# A minibinder for a Bacteroidota ester cyclase, one variant at a time

The most distinctive feature of this site is a glutamate: the one charged side chain on a target loop otherwise lined with greasy residues, glycine and proline. The target is an ester cyclase from Bacteroidota, and the binder is a minibinder of 66 residues. Structures and binding outcomes alike are computed, taken from how a structure prediction model judges each interface; none is measured.

Target sequence: MIEKHKEIARLISQRVVNEKDYAAIEEHLTTDYIYHGLGGMMSKTPKGFMEAIKGFHAAIPDLKSEIIDIIGEADRLVLRFNFTGTHKGEFMGFPASGANLHFEGMIMRRFEGEKVAEDWDYFDFPTVVSQIQNSLKVSL

Starting binder: MLTPKEEAKLRAKEILEALGLDEDVDYEEAFADDDADPGLSAQRAIMRAIGKRLLKEFLEEEEENQ

The predicted pose of the binder on its target:
């Protein structure tokens, strides 16, 4: 089952993030999917996941994800991601800077059968901020 | 009982007050989209407020280093 879960996780990353195929969200997430974010904030539907990803794509239209590592046990995976892209829209309160972004993230993912039921996301936003600020400094 | 939107707004306000950023946020604007996920709206409001403060401080520092 763990190898099937890893296959699904790779499909989600490729189709949703890299190919903007948002139909894959409802295909692979449970209807009562839970997303855990900053400050203990929660989204309780796949719609929230789709809105979040679309927000990233609006700010970083060429966003690409690469899975660097996957560890699994029972019904859970931990994934480590590498992300690249160009800061072309408002993001985290920063207007578009043109910065080349390269940062990591980690997700703990819980499955129910072959569908994702719950995610906890952790991203290296301080690195993103540093890259944006460095770009603004060069452009001044 | 609070609605999910009211709960998210209250939680966002609590965090922003702790950070000294509450007065920088227009909560009616941040939660204006009734179709948006309220938890996501709260996170965006917090991150946007933090980012704007960081940008302001960065620009002020760059001016001082003229």
């Amino acid at each position: 089952m763990i190898e099937k879960h890893k296959e699904i996780a790779r499909l989600i990353s490729q189709r949703v993030v890299n190919e903007k195929d948002y139909a894959a969200i409802e295909e692979h997430l449970t209807t009562d999917y839970i997303y855990h974010g900053l400050g203990g904030m929660m989204s309780k539907t796949p719609k929230g996941f789709m809105e979040a990803i679309k927000g990233f794509h609006a700010a970083i239209p060429d966003l690409k994800s690469e899975i660097i590592d996957i560890i699994g046990e029972a019904d859970r995976l931990v994934l480590r991601f590498n992300f690249t892209g160009t800061h072309k829209g408002e993001f985290m309160g920063f207007p578009a800077s043109g910065a080349n972004l390269h940062f990591e993230g980690m997700i703990m993912r819980r499955f129910e059968g072959e569908k994702v039921a719950e995610d906890w996301d952790y991203f290296d936003f301080p690195t993103v901020v540093s890259q944006i600020q460095n770009s603004l400094k060069v452009s001044l | 009982m609070l609605t999910p939107k009211e709960e998210a707004k209250l939680r966002a306000k609590e965090i922003l007050e702790a950070l000294g950023l509450d007065e920088d946020v227009d909560y009616e604007e941040a939660f204006a989209d009734d179709d948006a996920d309220p938890g996501l709206s709260a996170q965006r409001a917090i991150m946007r407020a933090i980012g704007k403060r960081l940008l302001k401080e960065f620009l002020e520092e760059e001016e001082e280093n003229q």

That glutamate is the target's Glu90, and the starting binder meets it with Arg48, forming a salt bridge. Around it, the binder's helix 3 lies along target residues such as Leu38, Met92, Phe94 and Val129. Helix 1 reaches the target's Gly39 and Met41, and the loop before helix 3 meets Ser43, Lys47, Gly48 and Glu51. Each variant below is compared with the baseline, meaning the best design so far.

## 1. p.Ile15Phe

Tell me if p.Ile15Phe, on the binder's helix 1, compromises binding.

It doesn't; it is predicted to strengthen it, so Phe15 joins the baseline. Ile15 rests against the target's Gly39, and so does Phe15. The larger aromatic ring probably covers more of the surface that a glycine leaves open. The binder's Asp37 also gains a side-chain hydrogen bond to the backbone of the target's Lys44.

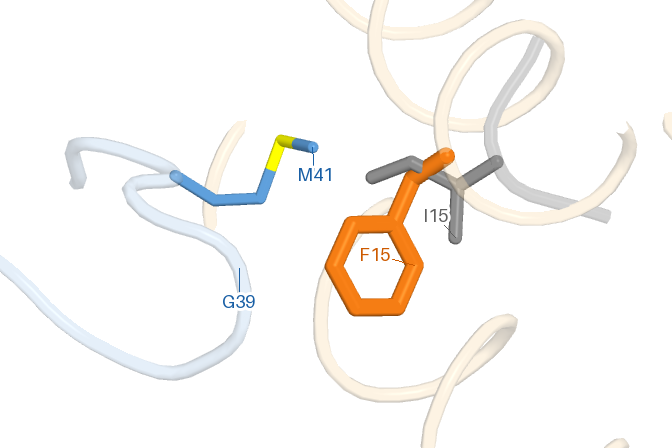
Close-up of p.Ile15Phe, with the old side chain in gray, the new one in orange and the target's Gly39 and Met41 in blue. Each close-up shows one of several predicted models, with close polar atoms joined by dashes; the text counts only contacts that most of the models share.

## 2. p.Ala36Ser

True or false: p.Ala36Ser, in the loop before helix 3, makes the binder a weaker binder of the target.

False; its predicted binding barely shifts, and the baseline keeps Ala36. The alanine only grazes the target's Glu51, whereas Ser36 hydrogen-bonds to it, and the binder's Arg44 adds a salt bridge to the same glutamate. Meanwhile the binder's Leu55 loses its contact with the target's Pro95. The new polar contacts, it seems, bring little net benefit.

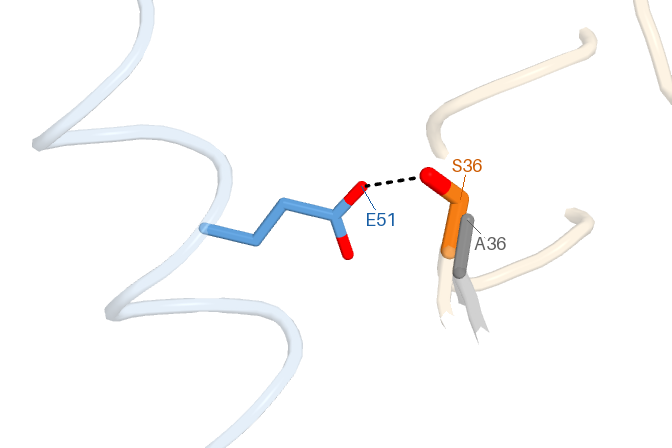
Close-up of p.Ala36Ser beside the target's Glu51.

## 3. p.Phe15Trp, p.Ala36Ser and p.Asp37Leu

So if I introduce p.Phe15Trp, p.Ala36Ser and p.Asp37Leu together, does binding go down?

Yes, it is predicted to drop, and the baseline stays. In the baseline, Asp37 hydrogen-bonds to the target's Ser43 and to the backbone of Lys44, while its own backbone bonds to Glu51. Leu37 has none of these and leans on Lys47, Gly48 and Glu51 instead. Trp15 still covers Gly39. Ser36 is neutral when tested alone, so suspicion falls on the other two mutations, though nothing here separates them. A plausible reason is that leucine cannot replace aspartate's polar contacts.

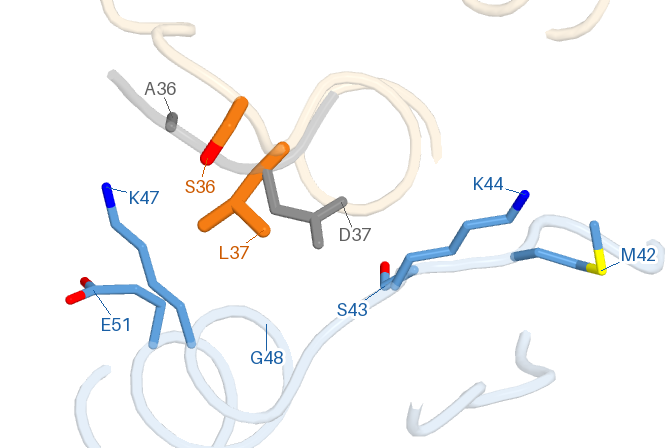
Close-up of p.Asp37Leu and p.Ala36Ser, with the target's Met42, Ser43, Lys44, Lys47, Gly48 and Glu51.

## 4. p.Gln43Glu

True or false: p.Gln43Glu, on helix 3, strengthens binding to the target.

False; predicted binding is essentially unchanged, and the baseline keeps Gln43. Both side chains sit against the target's Gly37, Leu38 and Met41, and both hydrogen-bond to the backbone of Leu38. Glutamate is close to glutamine in size, which probably explains why the contacts survive. Asp37 does lose its bond to the Lys44 backbone, at no visible cost.

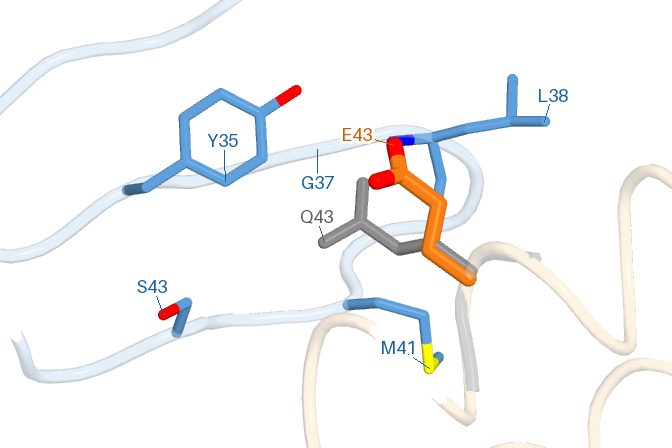
Close-up of p.Gln43Glu, with the target's Tyr35, Gly37, Leu38, Met41 and Ser43.

## 5. p.Phe58Asn

Is the p.Phe58Asn variant, changed toward the far end of helix 3, worse at binding the target than the baseline?

Yes, it is predicted to be worse, and Phe58 stays. The phenylalanine spreads over the target's Gln133, Leu136 and Lys137. Asn58 hydrogen-bonds to Gln133 but no longer reaches the other two. The likely reason is that a small polar side chain gives up more greasy contact than one hydrogen bond repays.

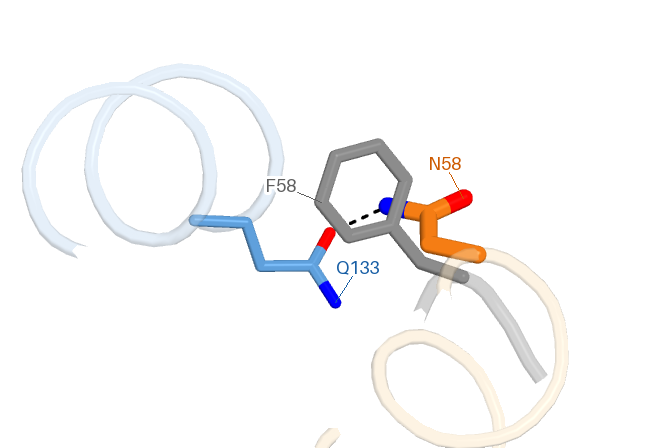
Close-up of p.Phe58Asn near the target's Gln133, with the old binder laid onto the new pose.

## 6. p.Leu54Met

Tighter or looser binding after p.Leu54Met, one turn before Phe58 on helix 3?

Looser, by prediction, so Leu54 stays. Yet both side chains rest against the target's Val129. The only recorded loss is Asp37's bond to the Lys44 backbone, which also vanishes with p.Gln43Glu and does no harm there. The contacts therefore don't explain this result.

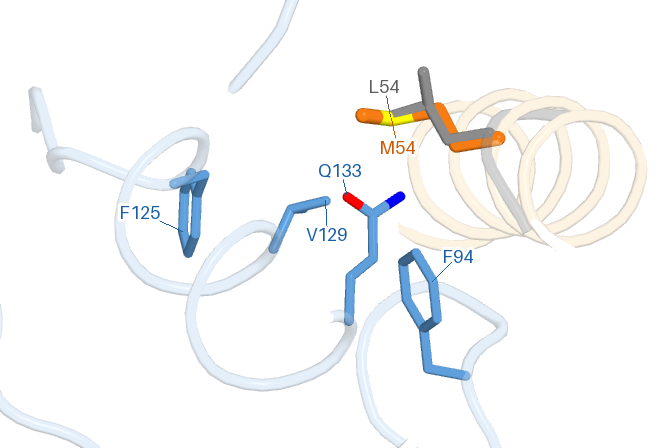
Close-up of p.Leu54Met, with the target's Phe94, Phe125, Val129 and Gln133.

## 7. p.Arg11Tyr, p.Ala12Pro and p.Leu54His

Tell me if p.Arg11Tyr, p.Ala12Pro and p.Leu54His together compromise binding.

Yes, predicted binding is severely compromised, and the baseline is untouched. It has Arg11 hydrogen-bonded to the backbone of the target's Gly40 and resting on Met41, Ala12 close to Met41, and Leu54 against Val129. In the variant, none of the three new residues can be placed reliably, so there are no contacts to interpret. Proline fits poorly inside a helix, which may contribute, but the three mutations cannot be told apart.

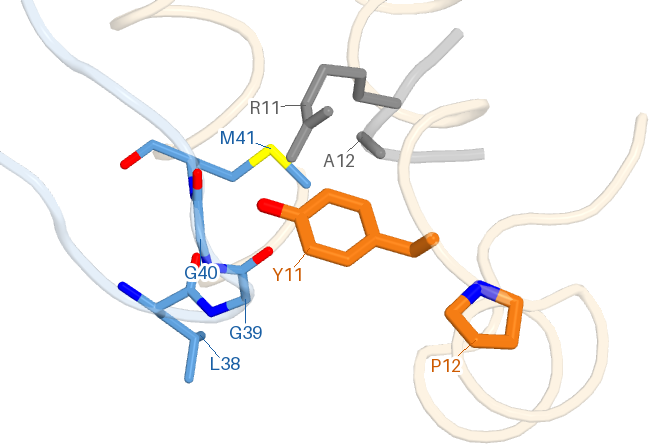
Close-up of p.Arg11Tyr and p.Ala12Pro, laid onto the earlier design's pose, with the target's Leu38, Gly39, Gly40 and Met41.

## 8. p.Gln43Met

True or false: p.Gln43Met makes the binder a weaker binder of the target.

False; predicted binding hardly moves, and Gln43 remains in the baseline. Met43 gives up the hydrogen bond to the Leu38 backbone and the contact with Leu38's side chain. In return it touches the target's Tyr35 and Met42 while keeping Gly37 and Met41. Greasy contact probably makes up for the lost polar one.

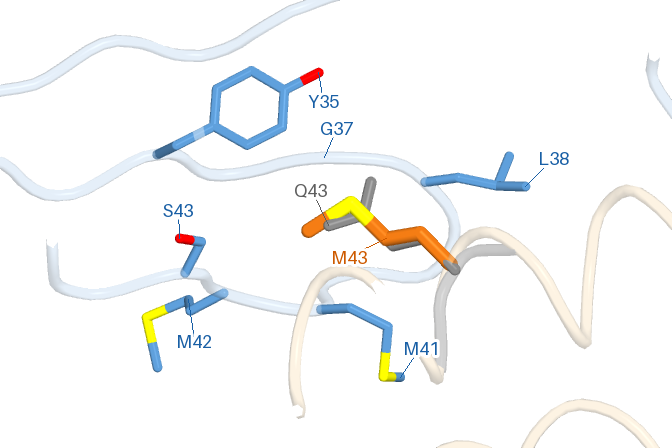
Close-up of p.Gln43Met, with the target's Tyr35, Gly37, Leu38, Met41, Met42 and Ser43.

## 9. p.Ala8Met, p.Ala42Gly and p.Gln43Glu

So if I introduce p.Ala8Met, p.Ala42Gly and p.Gln43Glu together, does binding go down?

No, it is predicted to go up, and all three mutations enter the baseline. Ala8, on helix 1, has no steady contact with the target; Met8 reaches Met41 and Met42. Gly42 nearly lets go of Met41, but the binder's Ala12 now covers it. Glu43 keeps its earlier contacts and adds a hydrogen bond to Tyr35. Since p.Gln43Glu alone is neutral, the gain probably needs one or both of the others, and the longer, greasy Met8 is a reasonable candidate.

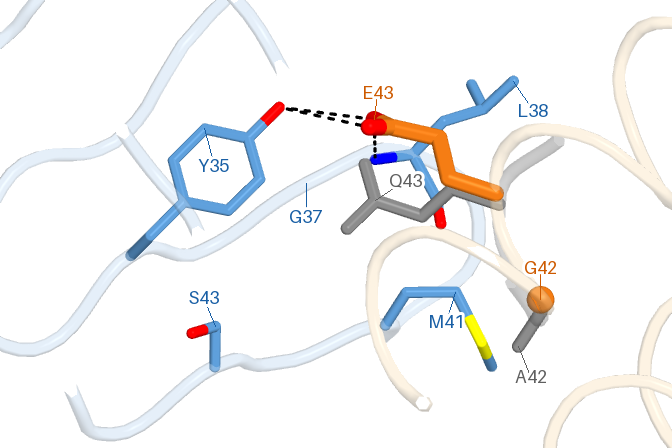
Close-up of p.Gln43Glu and p.Ala42Gly, with the target's Tyr35, Gly37, Leu38, Met41 and Ser43.

## 10. p.Arg11Tyr

True or false: p.Arg11Tyr, now on its own, strengthens binding to the target.

False; binding is predicted to get weaker, and Arg11 stays. Tyr11 still rests on the target's Met41 but loses the arginine's hydrogen bond to the Gly40 backbone, which is the likeliest reason. The binder's Met47 also loses touch with Phe91.

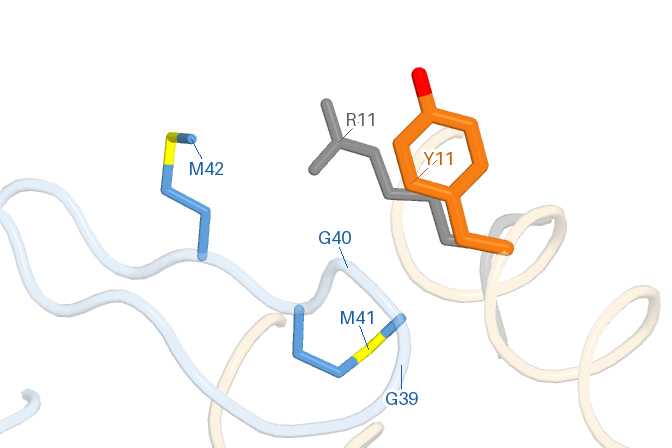
Close-up of p.Arg11Tyr, with the target's Gly39, Gly40, Met41 and Met42.

## 11. p.Met8Lys, p.Glu43Ile and p.Leu55Arg

Is the variant with p.Met8Lys, p.Glu43Ile and p.Leu55Arg worse at binding the target than the baseline?

Yes, it is predicted to be far worse, and the baseline holds. Lys8 keeps Met41 but loses Met42. Ile43 gives up both hydrogen bonds, to Tyr35 and to the Leu38 backbone. Arg55 still lies against the target's Phe94, as Leu55 does. Two of the mutations put positive charge beside greasy target residues, a probable handicap, but no single one can be blamed.

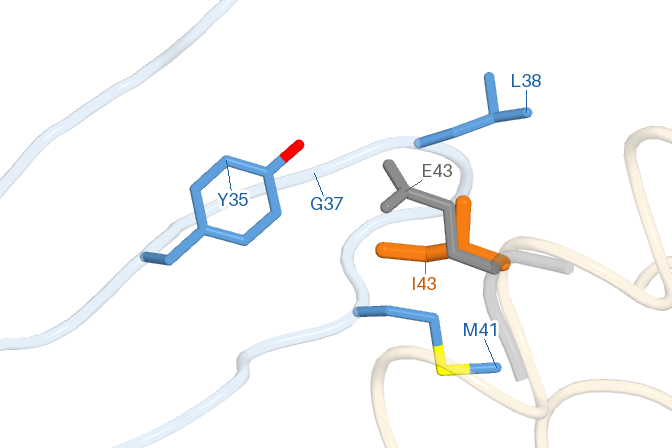
Close-up of p.Glu43Ile, with the target's Tyr35, Gly37, Leu38 and Met41.

## 12. p.Gly39Pro

Tighter or looser binding after p.Gly39Pro, at the binder's own Gly39 near the start of helix 3?

Much looser, by prediction, so the glycine stays. It hardly meets the target, while Pro39 presses against Met42 and Ser43. Elsewhere, Met8 loses Met41 and Met42, and Ala12 loses Met41. Proline is bulkier and stiffer than glycine, so it may push helix 1's contacts out of place.

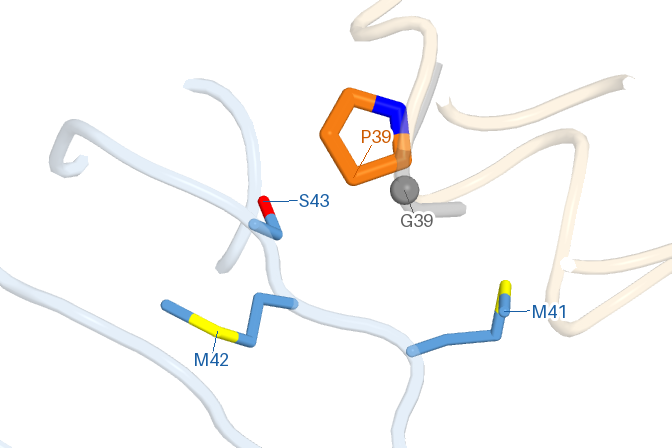
Close-up of p.Gly39Pro in the binder, with the target's Met41, Met42 and Ser43.

## 13. p.Leu54Arg

Tell me if p.Leu54Arg compromises binding.

Yes, predicted binding is severely compromised, and Leu54 stays. The leucine sits against the target's Val129; the arginine has no reliable position, so its contacts can't be read. A charged side chain is presumably a poor partner for valine.

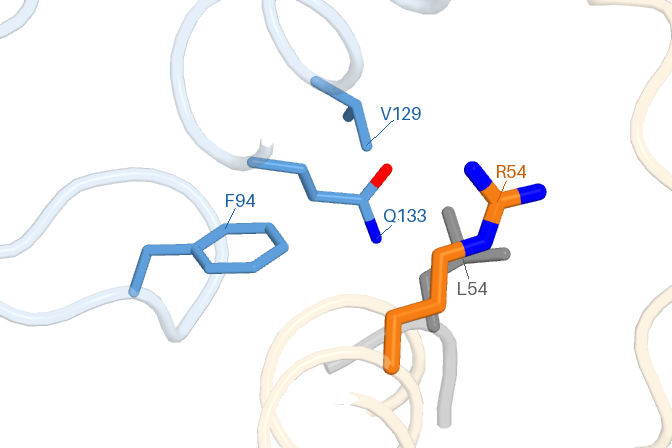
Close-up of p.Leu54Arg, with the target's Phe94, Val129 and Gln133.

## 14. p.Phe15Ile, p.Arg44Glu and p.Arg48Lys

True or false: p.Phe15Ile, p.Arg44Glu and p.Arg48Lys together make the binder a weaker binder of the target.

True, it is predicted to become far weaker, and the baseline stands. There, Arg44 and Arg48 both form salt bridges with the target's Glu90. Glu44 has no steady contact, and Lys48 touches Gly93 without keeping the salt bridge. Ile15 still meets Gly39. Losing both charge pairs is the likely reason, although the share of each mutation is unknown.

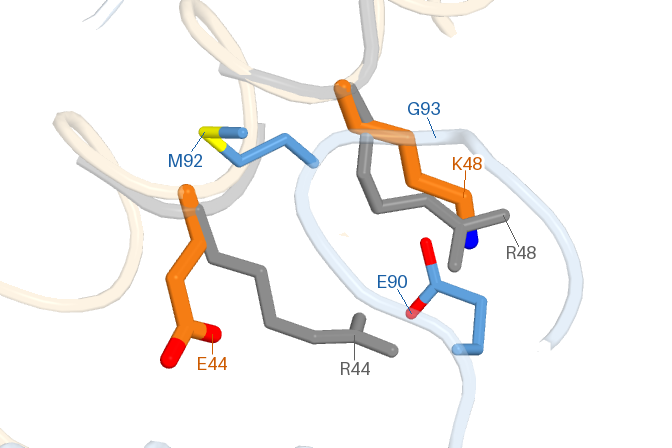
Close-up of p.Arg48Lys and p.Arg44Glu, with the target's Glu90, Met92 and Gly93.

## 15. p.Asp37His

So if I introduce p.Asp37His, does binding go down?

Yes, it is predicted to drop sharply, and Asp37 stays. His37 touches Lys47, Gly48 and Glu51 but loses the side-chain hydrogen bond to Ser43 and the backbone one to Glu51. The neighboring Asp35 also loses its backbone bond to Lys47. Histidine, it appears, cannot stand in for the smaller, negatively charged aspartate.

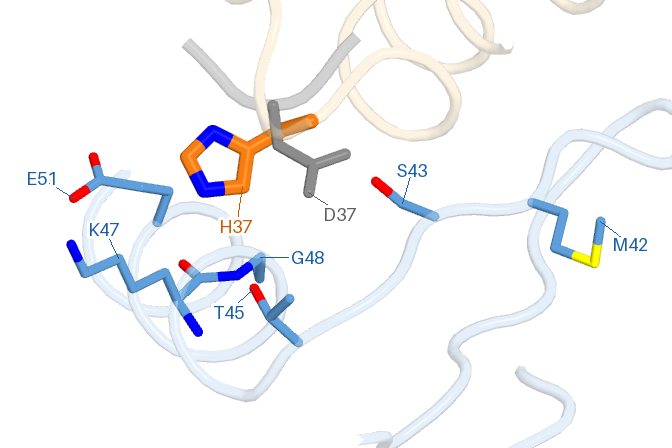
Close-up of p.Asp37His, with the target's Met42, Ser43, Thr45, Lys47, Gly48 and Glu51.

## 16. p.Leu40Ile

True or false: p.Leu40Ile, near the start of helix 3, strengthens binding to the target.

True, binding is predicted to improve, and Ile40 joins the baseline. Leu40 covers the target's Tyr35, Gly48 and Ala52; Ile40 keeps all three and adds Glu51. The two side chains are equal in size and greasiness, so the benefit probably comes from shape.

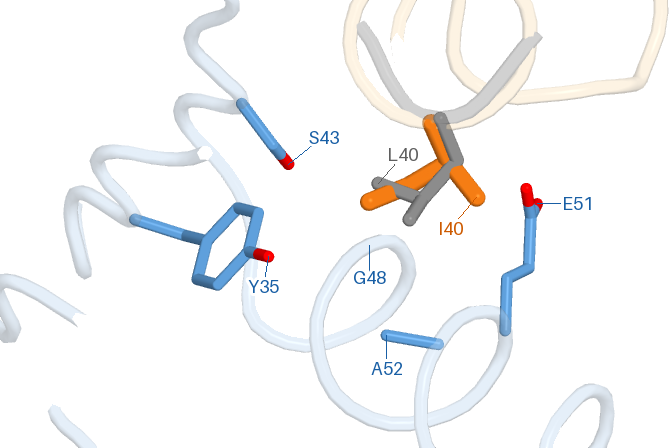
Close-up of p.Leu40Ile, with the target's Tyr35, Ser43, Gly48, Glu51 and Ala52.

## 17. p.Arg48Tyr

Is the p.Arg48Tyr variant worse at binding the target than the baseline?

Yes, it is predicted to be far worse, and Arg48 stays. The arginine pairs with Glu90 and rests on Met92, while Tyr48 cannot be placed with any confidence. Tyrosine carries no positive charge to offer Glu90, which is the likely reason.

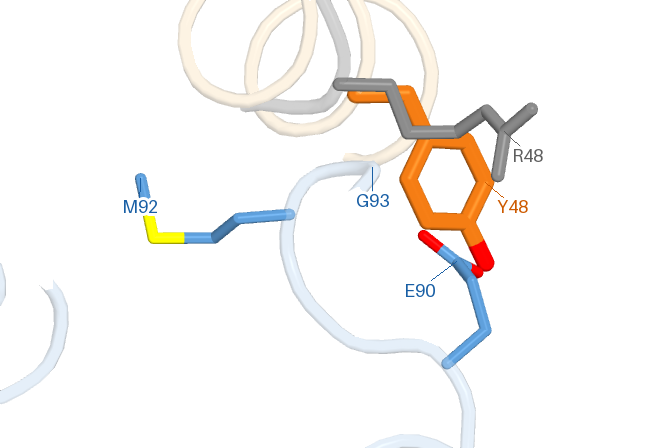
Close-up of p.Arg48Tyr, laid onto the earlier design's pose, with the target's Glu90, Met92 and Gly93.

## The overall best

The best design is the baseline as it stands after p.Leu40Ile. It carries Met8, Phe15, Ile40, Gly42 and Glu43, and is predicted to bind far better than the starting binder.

Final binder: MLTPKEEMKLRAKEFLEALGLDEDVDYEEAFADDDADPGISGERAIMRAIGKRLLKEFLEEEEENQ

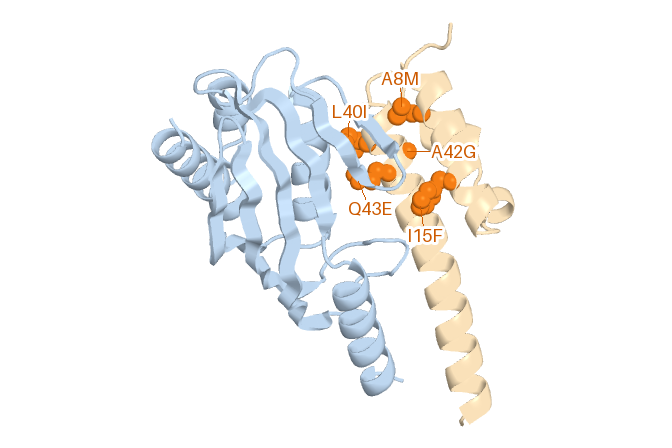
The whole final complex, with the target in pale blue, the binder in pale orange and the side chains that differ from the start as orange spheres.

## What this target wants from a binder

The predictions favor positive charge opposite the target's Glu90. Arginine at 48 is the firmest case, since tyrosine there does great harm; arginine at 44 looks useful too, but is tested only alongside other changes.

Along the rest of helix 3, they favor greasy side chains of the right shape. Position 54 wants leucine against Val129: methionine weakens binding and arginine ruins it. Position 58 wants phenylalanine over Gln133, Leu136 and Lys137, and position 40 prefers isoleucine to leucine. Position 43 is forgiving, with glutamine, glutamate and methionine about equal in the earlier baseline.

In the loop, aspartate at 37 serves Ser43 and Glu51. Histidine is a poor substitute, and leucine appears only in a weaker combination. Position 36 accepts serine without gain.

On helix 1, the predictions favor phenylalanine over isoleucine at 15, facing the target's Gly39, and arginine over tyrosine at 11, for its hold on the Gly40 backbone. Methionine at 8 looks helpful near Met41 and Met42, but it arrives in company, so its own share remains uncertain.

What to avoid is proline at the binder's Gly39, charge against Val129, and the loss of the arginine that answers Glu90.